# Tuning a nanobody against a phospholipase A2 domain

The target is a phospholipase A2 domain-containing protein from Bacillales.

Target sequence: MGNYGKYCGKGNKGGTAIDDLDRACKAHDACFLGMFNVSEKNKKCNIAFVSKLLPIVQKTSITSYKGIYARGALKIFSKNT

Starting nanobody, numbered sequentially along the chain: EVQLQASGGGLVQPGGSLRLSCAASGITIDSYFMSWYRQAPGKQREVVATILYNGRTLYQDSVEGRFTISRDMAKNTVYLQMNSLKPEDTAVYFCNAFNYDDDTGNYWGQGTQVTVSS

A model of the two together, with the target as the first chain:
Amino acid sequence: MGNYGKYCGKGNKGGTAIDDLDRACKAHDACFLGMFNVSEKNKKCNIAFVSKLLPIVQKTSITSYKGIYARGALKIFSKNT
Amino acid sequence: EVQLQASGGGLVQPGGSLRLSCAASGITIDSYFMSWYRQAPGKQREVVATILYNGRTLYQDSVEGRFTISRDMAKNTVYLQMNSLKPEDTAVYFCNAFNYDDDTGNYWGQGTQVTVSS
């Protein structure tokens, strides 16, 4: 998947997240910083992320870049939960 | 035709319990994210609980520990067990089936009213 906003995808650009999707990505990135040396902790970070993505996909168009990104992220990360 | 038939709502006192049911036809529920949403008067519809394809459950913070989402594959039915009910839980509850691979894979049931009042 490509990038979205400041925190979604490769690299962390810093600064204020641009919207709810970008804030969800920021929280997901941060979840790994102190915790991800075990598989169950990775699943916990993905569970939290998926919980934030569900309302976002419900209010975004499948044809918008935001909506496409959110649905792709949901697909990828819901599988490792 | 896809149908999600929600039932089990009612009037209950604070501290009471209710069990909501969502009987699905036209889909197999393990192929969808199955969720319960609720909408109180004047508020936006919010997700309360979700069960994912692999059976993992997700809860809104305000209901975790009190509500349990589950599914019965033989009956193709999703449940929401609601314990320790509070007046703040008063809302119309909706069953949702969502599949991220298909834009038309987003189905809603009719609401069932839950009222928690003394």

Nothing here was tested at the bench: every structure and every effect on binding is a model's prediction.

## CDR2 and the end of the target chain

Trial 1 makes four mutations in the binder's CDR2 loop: Leu52Phe, Asn54Ser, Arg56Ser and Leu58His. The old residues at 52, 54 and 56 all touch the target's terminal Thr81, while Arg56 and Leu58 rest on its Ile47. The variant scores above the start and becomes the working design. Phe52 reaches the target's Ile47 and Val50 as well as Thr81, and both serines hydrogen-bond to the Thr81 backbone. His58 adds a hydrogen bond to the target's Ser51. Broader nonpolar contact and this new polar anchor may share the credit.

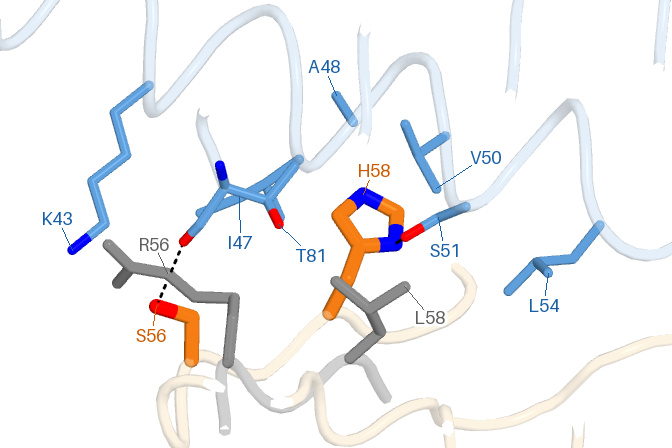
Leu58His and Arg56Ser near Ile47, Ser51 and Thr81, with old side chains gray, new ones orange and target residues blue. Throughout, dashed lines are the polar contacts of just the one model drawn; the text follows the consensus of the predictions, so the two can differ.

## The surface around the target's Leu54 and Leu74

Trial 2 combines Phe33Ile, Tyr100Val and Asp103Pro. Phe33 lies against the target's Val50, Leu54 and Ser78, Tyr100 covers its Leu74, Lys75 and Ser78, and Asp103 has no stable partner. The set is predicted to be helpful and is carried forward. Ile33 keeps Leu54, Val100 keeps Leu74 and Lys75, and Pro103 meets the target's Ile62. Some contacts disappear, so the benefit may come from a neater fit or from proline stiffening CDR3.

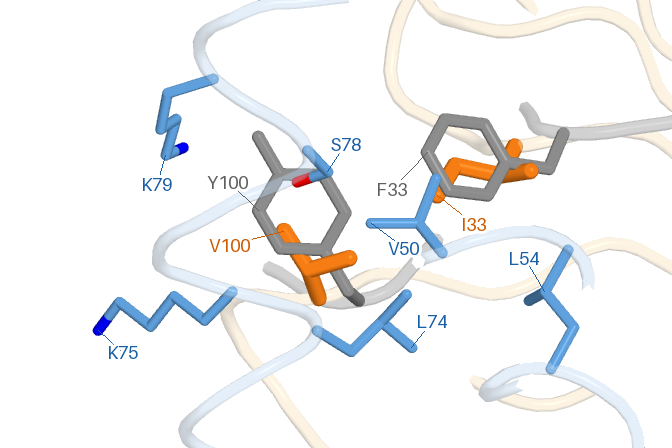
Tyr100Val and Phe33Ile beside the target's Leu54, Leu74, Lys75 and Ser78.

## The target's Ile47, Gln58 and Lys75

Trial 3 tries Thr50Asn, Phe52Leu and Ser56Glu. Thr50 sits on the target's Leu54, Phe52 on its Val50 and Thr81, and Ser56 between its Ile47 and the Thr81 backbone. This variant scores far below the working design, and the model cannot place it with confidence. Trimming nonpolar surface while adding a charge near Ile47 could be responsible.

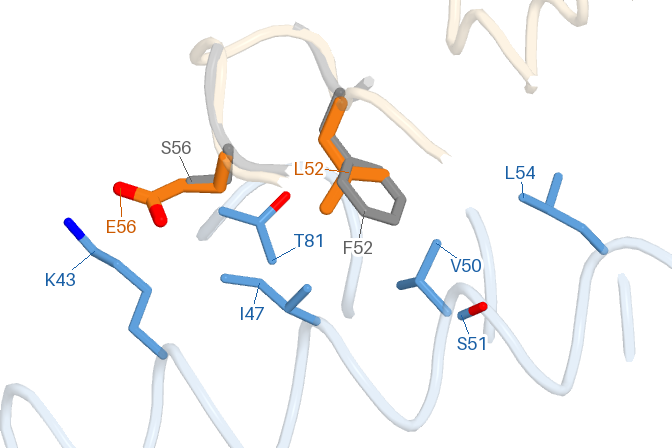
Phe52Leu and Ser56Glu near the target's Ile47, Val50 and Thr81.

In trial 4, the mutations are Ser54Asp, Thr57Lys and Asn96Tyr. Ser54 hydrogen-bonds to the target's Thr81 backbone, Thr57 grazes its Ile47, and Asn96 hydrogen-bonds to its Gln58. The combination is expected to hurt badly, and no reliable complex emerges. Tyrosine may be too bulky for the asparagine's spot, and aspartate cannot donate a hydrogen bond as serine can.

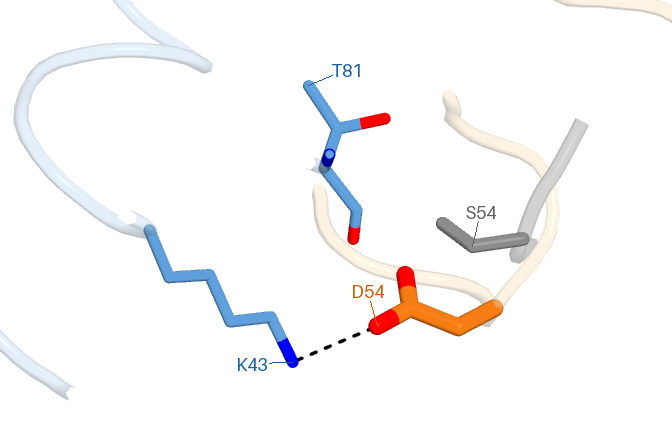
Ser54Asp with the target's Lys43 and Thr81.

Trial 5 brings Ile33Ser, Asp101Glu and Asn106Pro. Ile33 touches the target's Leu54, Asp101 forms a salt bridge with its Lys75, and Asn106 hydrogen-bonds to its Gln58. The prediction is that these are very harmful. Ser33 still touches Leu54 and Glu101 keeps the bridge, but Pro106 only leans on Gln58, which loses the binder's Trp108 and bonds to its Tyr37. That rearrangement, or thinner cover over Leu54, may be the cost.

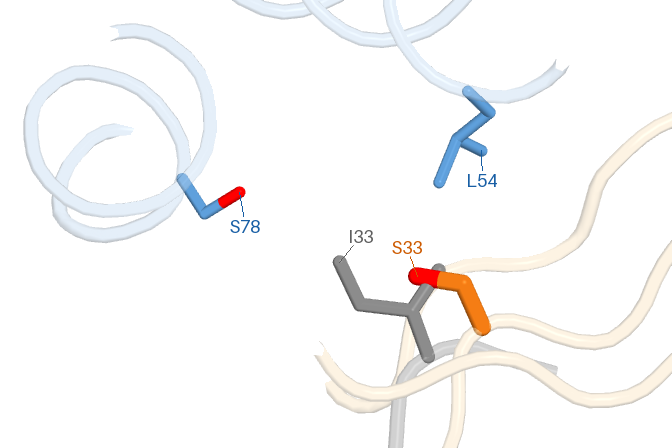
Ile33Ser beside the target's Leu54 and Ser78.

Ile33Glu, Val100Tyr and Asp101Trp make up trial 6. They replace residues that meet the target's Leu54, its Leu74 and Lys75, and the Lys75 charge, respectively. The design scores far below the working one, with no dependable binding geometry. The starting nanobody accommodated Tyr100, so suspicion falls more on a charge beside the oily Leu54 and on removing the salt bridge.

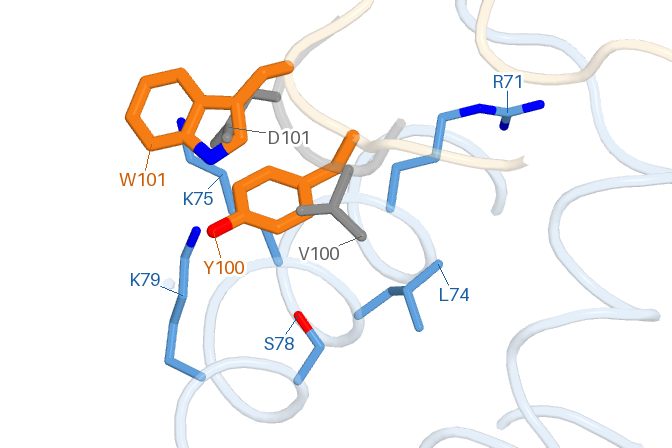
Val100Tyr and Asp101Trp, laid onto the earlier design's pose, near the target's Leu74, Lys75 and Ser78.

Trial 7 introduces Phe52Tyr, Ser56Trp and Asp101Tyr. Phe52 contacts the target's Val50 and Thr81, Ser56 its Ile47 and Thr81, and Asp101 its Lys75. Together they are expected to hurt a great deal, and the model settles on no convincing arrangement. Tryptophan may crowd the space beside Thr81, and tyrosine at 101 offers Lys75 no opposite charge.

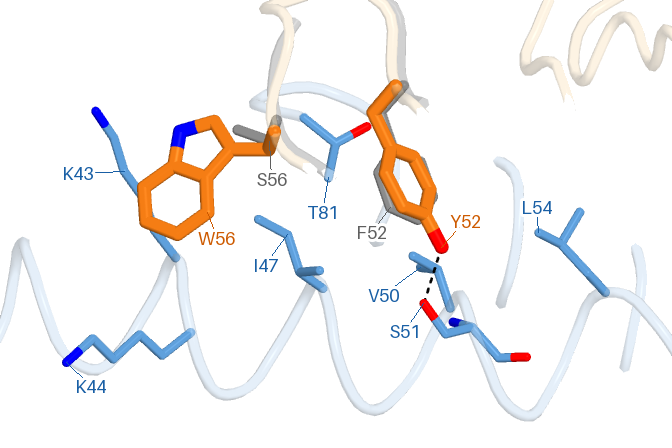
Phe52Tyr and Ser56Trp near the target's Ile47, Val50, Ser51 and Thr81.

For trial 8, Ser54Val and Ser56Gly replace the serines bonded to the target's Thr81 backbone, and Asn106Leu replaces a hydrogen-bond partner of its Gln58. The result scores well below the working design. Val54 nestles against the target's Asn80 and Thr81 and makes a backbone-to-backbone bond with Thr81. However, Gly56 hardly reaches the target, and Leu106 touches Gln58 without bonding. The hydrogen bonds lost at 56 and 106 probably outweigh the new packing.

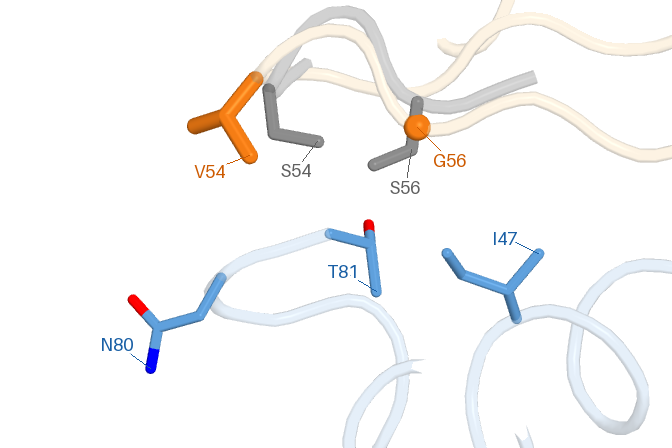
Ser54Val and Ser56Gly by the target's Ile47, Asn80 and Thr81.

Trial 9 tests Ser35Glu, Phe52Ile and Asp101Val. Ser35 just brushes the target's Leu54, Phe52 rests on its Val50 and Thr81, and Asp101 pairs with its Lys75. The trio is predicted to be very harmful and yields no trustworthy pose. As in trial 6, an acid arrives near Leu54 while the acid facing Lys75 leaves, and either could be costly.

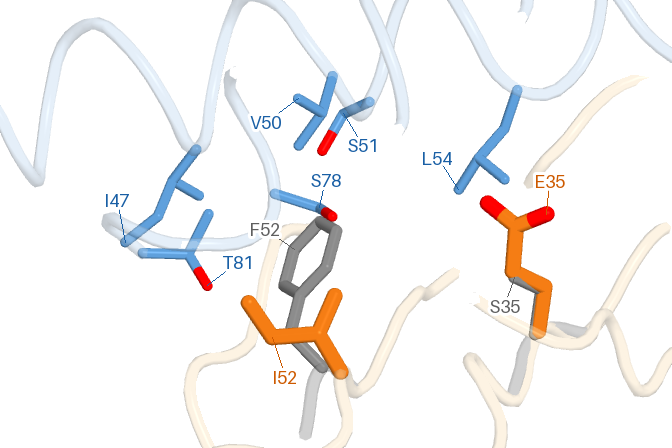
Phe52Ile and Ser35Glu, laid onto the earlier design's pose, near the target's Val50, Leu54 and Thr81.

## CDR3 along the target's Val57 and Gln58

Trial 10 makes Ile33Val, Tyr53Asp, Phe98Ser and Asn106Val. Ile33 touches the target's Leu54, Tyr53 skims its Ser78, Phe98 lies on its Val57 and Leu74, and Asn106 bonds to its Gln58. These mutations are expected to hurt substantially. Val33 holds on to Leu54, but Asp53 finds no lasting partner, and Ser98 and Val106 make only glancing contact. The binder's Asp101 also loses its salt bridge, which suggests that CDR3 sits differently without its hydrophobic and polar supports.

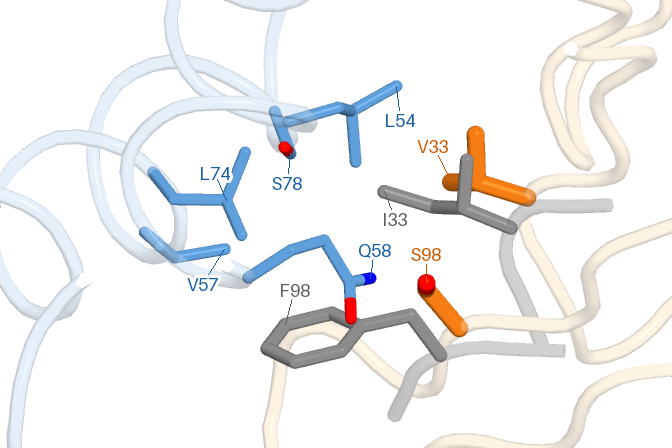
Phe98Ser and Ile33Val near the target's Leu54, Val57, Gln58 and Leu74.

Next, trial 11 combines Thr50Asn, Thr57Val and Asn106Arg. Thr50 contacts the target's Leu54, Thr57 lightly touches its Ile47, and Asn106 bonds to its Gln58. The variant scores far below the working design. Asn50 trades Leu54 for a hydrogen bond to the target's Ser51, while Val57 stays peripheral. Arg106 bonds to the Gln58 backbone but comes close to the target's Arg71. Repulsion between the arginines and lost packing on Leu54 are both plausible causes.

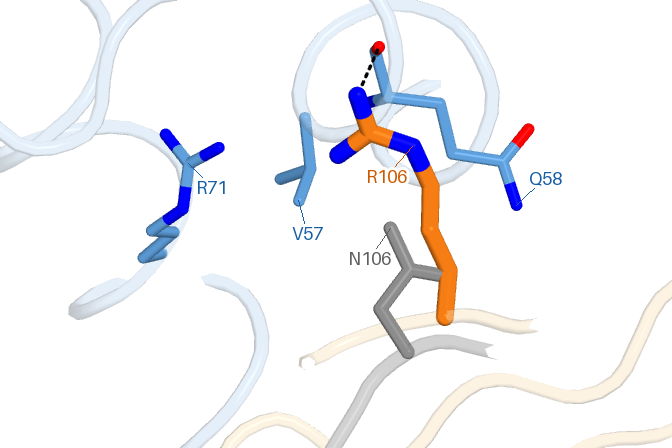
Asn106Arg with the target's Val57, Gln58 and Arg71.

Trial 12 consists of Ser54Gly, His58Asp, Phe98Leu and Asn99His. Ser54 bonds to the target's Thr81, His58 engages its Ile47 and Ser51, Phe98 covers its Val57 and Leu74, and Asn99 has no regular contact. The group is predicted to be strongly harmful, leaving the binder's position uncertain. Losing the serine hydroxyl and putting a charge against Ile47 might undo the CDR2 contacts.

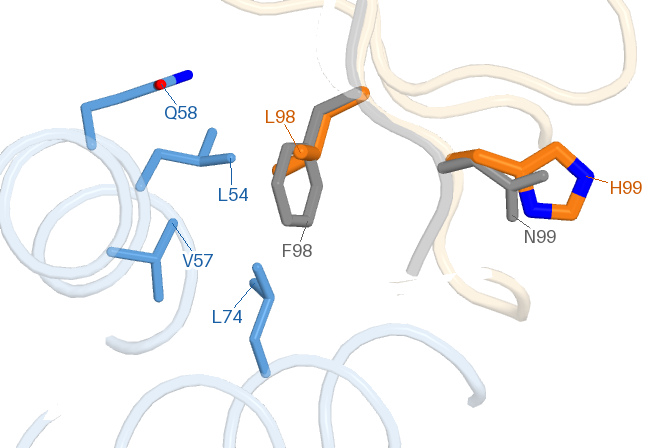
Phe98Leu and Asn99His, laid onto the earlier design's pose, near the target's Val57, Gln58 and Leu74.

Trial 13 joins Phe98Leu with Asp30Ser and Tyr53Thr. Phe98 again starts on the target's Val57 and Leu74, Asp30 has no steady partner, and Tyr53 only skims the target's Ser78. This version scores above the working design and replaces it. Leu98 keeps Val57, while Ser30 and Thr53 make no lasting contact. Elsewhere, the binder's Tyr37 settles against the target's Gln58, and its Ser54 gains another hydrogen bond to Thr81. The benefit may therefore be indirect, and the trouble in trial 12 probably lay with the other mutations.

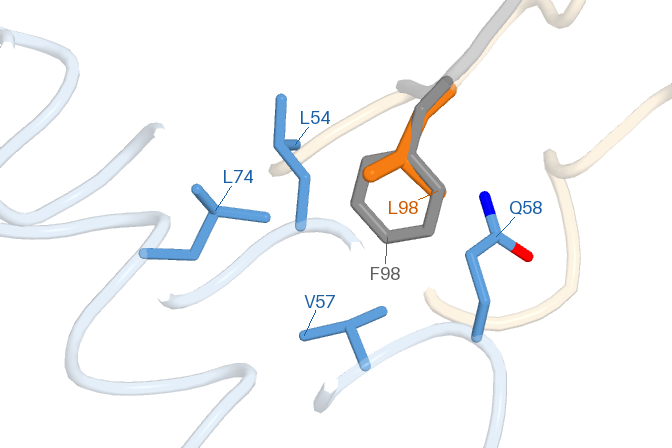
Phe98Leu beside the target's Leu54, Val57, Gln58 and Leu74.

Trial 14 applies Ser35Met, Asn96Leu and Leu98Phe. Ser35 brushes the target's Leu54, Asn96 bonds to its Gln58, and Leu98 sits on its Val57. The change is expected to hurt considerably. Met35 presses on Leu54, and Phe98 spans the target's Leu54, Val57 and Leu74. Yet Leu96 scarcely reaches Gln58, the binder's Asn106 loses its own bond there, and its Thr50 leaves Leu54. Extra hydrophobic contact apparently cannot pay for stripping Gln58 of polar partners.

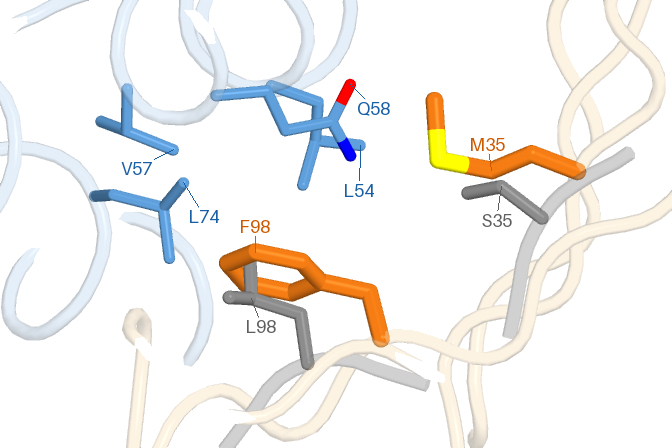
Leu98Phe and Ser35Met near the target's Leu54, Val57 and Leu74.

## Around the target's Ser51 and Thr81

Trial 15 tries His58Phe, Asn96Tyr, Val100Leu and Pro103Asp. His58 touches the target's Ile47 and bonds to its Ser51, and Asn96 bonds to its Gln58. Val100 meets the target's Leu74 and Lys75, while Pro103 grazes its Ile62 and Arg71. The variant scores far below the working design and cannot be confidently positioned. Phenylalanine cannot reproduce histidine's hydrogen bond, and tyrosine at 96 may again be a poor fit.

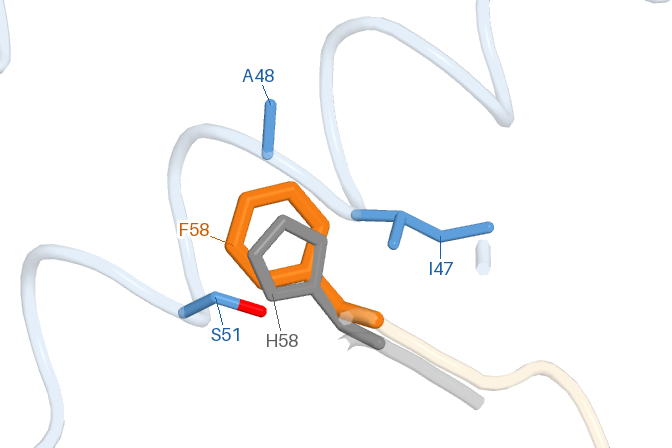
His58Phe beside the target's Ile47, Ala48 and Ser51.

Trial 16 makes Phe52Tyr, Ser54Lys and Gly55Leu. Phe52 rests on the target's Val50, Ser54 hydrogen-bonds to its Thr81, and Gly55 has no consistent contact. The mutations are predicted to be helpful and are kept. Tyr52 touches the target's Val50, Ser78 and Thr81 and hydrogen-bonds to both the backbone and side chain of its Ser51. Lys54 lies along the target's Asn80 and Thr81, and the backbones of Lys54, Leu55 and Ser56 all bond to that of Thr81. The loop seems to cradle the chain end more closely, and Phe52Tyr alone is unlikely to explain trial 7.

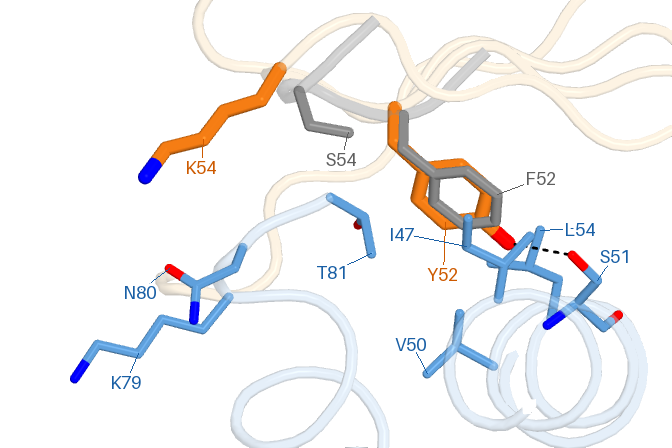
Phe52Tyr and Ser54Lys near the target's Val50, Ser51, Asn80 and Thr81.

## The whole interface

The best design is the one from trial 16, which carries forward trials 1, 2 and 13. It scores far above the start, and its interface is predicted with confidence.

Final sequence: EVQLQASGGGLVQPGGSLRLSCAASGITISSYIMSWYRQAPGKQREVVATIYTKLSTHYQDSVEGRFTISRDMAKNTVYLQMNSLKPEDTAVYFCNALNVDDPTGNYWGQGTQVTVSS

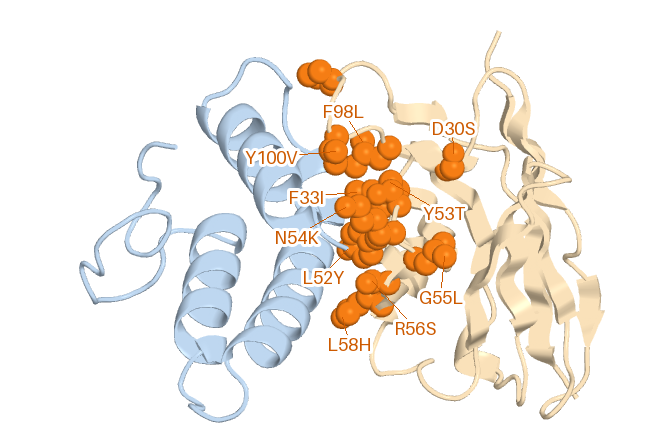
The final complex, with the target pale blue, the binder pale orange and side chains that differ from the start as orange spheres.

Because the mutations came in groups, the preferences at single positions are inferences. In CDR2, the predictions favor an aromatic at 52, ideally a tyrosine that can bond to the target's Ser51, with His58 bonding to the same serine. They also favor Lys54, Leu55 and a small Ser56 holding the target's Thr81 through their backbones.

Over the target's Leu54, Val57 and Leu74, the favored side chains are moderate in size and mostly nonpolar: Ile33, Thr50, Leu98 and Val100, with Pro103 reaching its Ile62. The target's Gln58 appears to want asparagines at 96 and 106, flanked by the binder's Tyr37 and Trp108, and its Lys75 wants the negative charge of Asp101.

The predictions argue against acids beside the target's Leu54 or Ile47, a positive charge at 106 near its Arg71, and giving up the Gln58 hydrogen bonds or the Lys75 salt bridge for more hydrophobic bulk.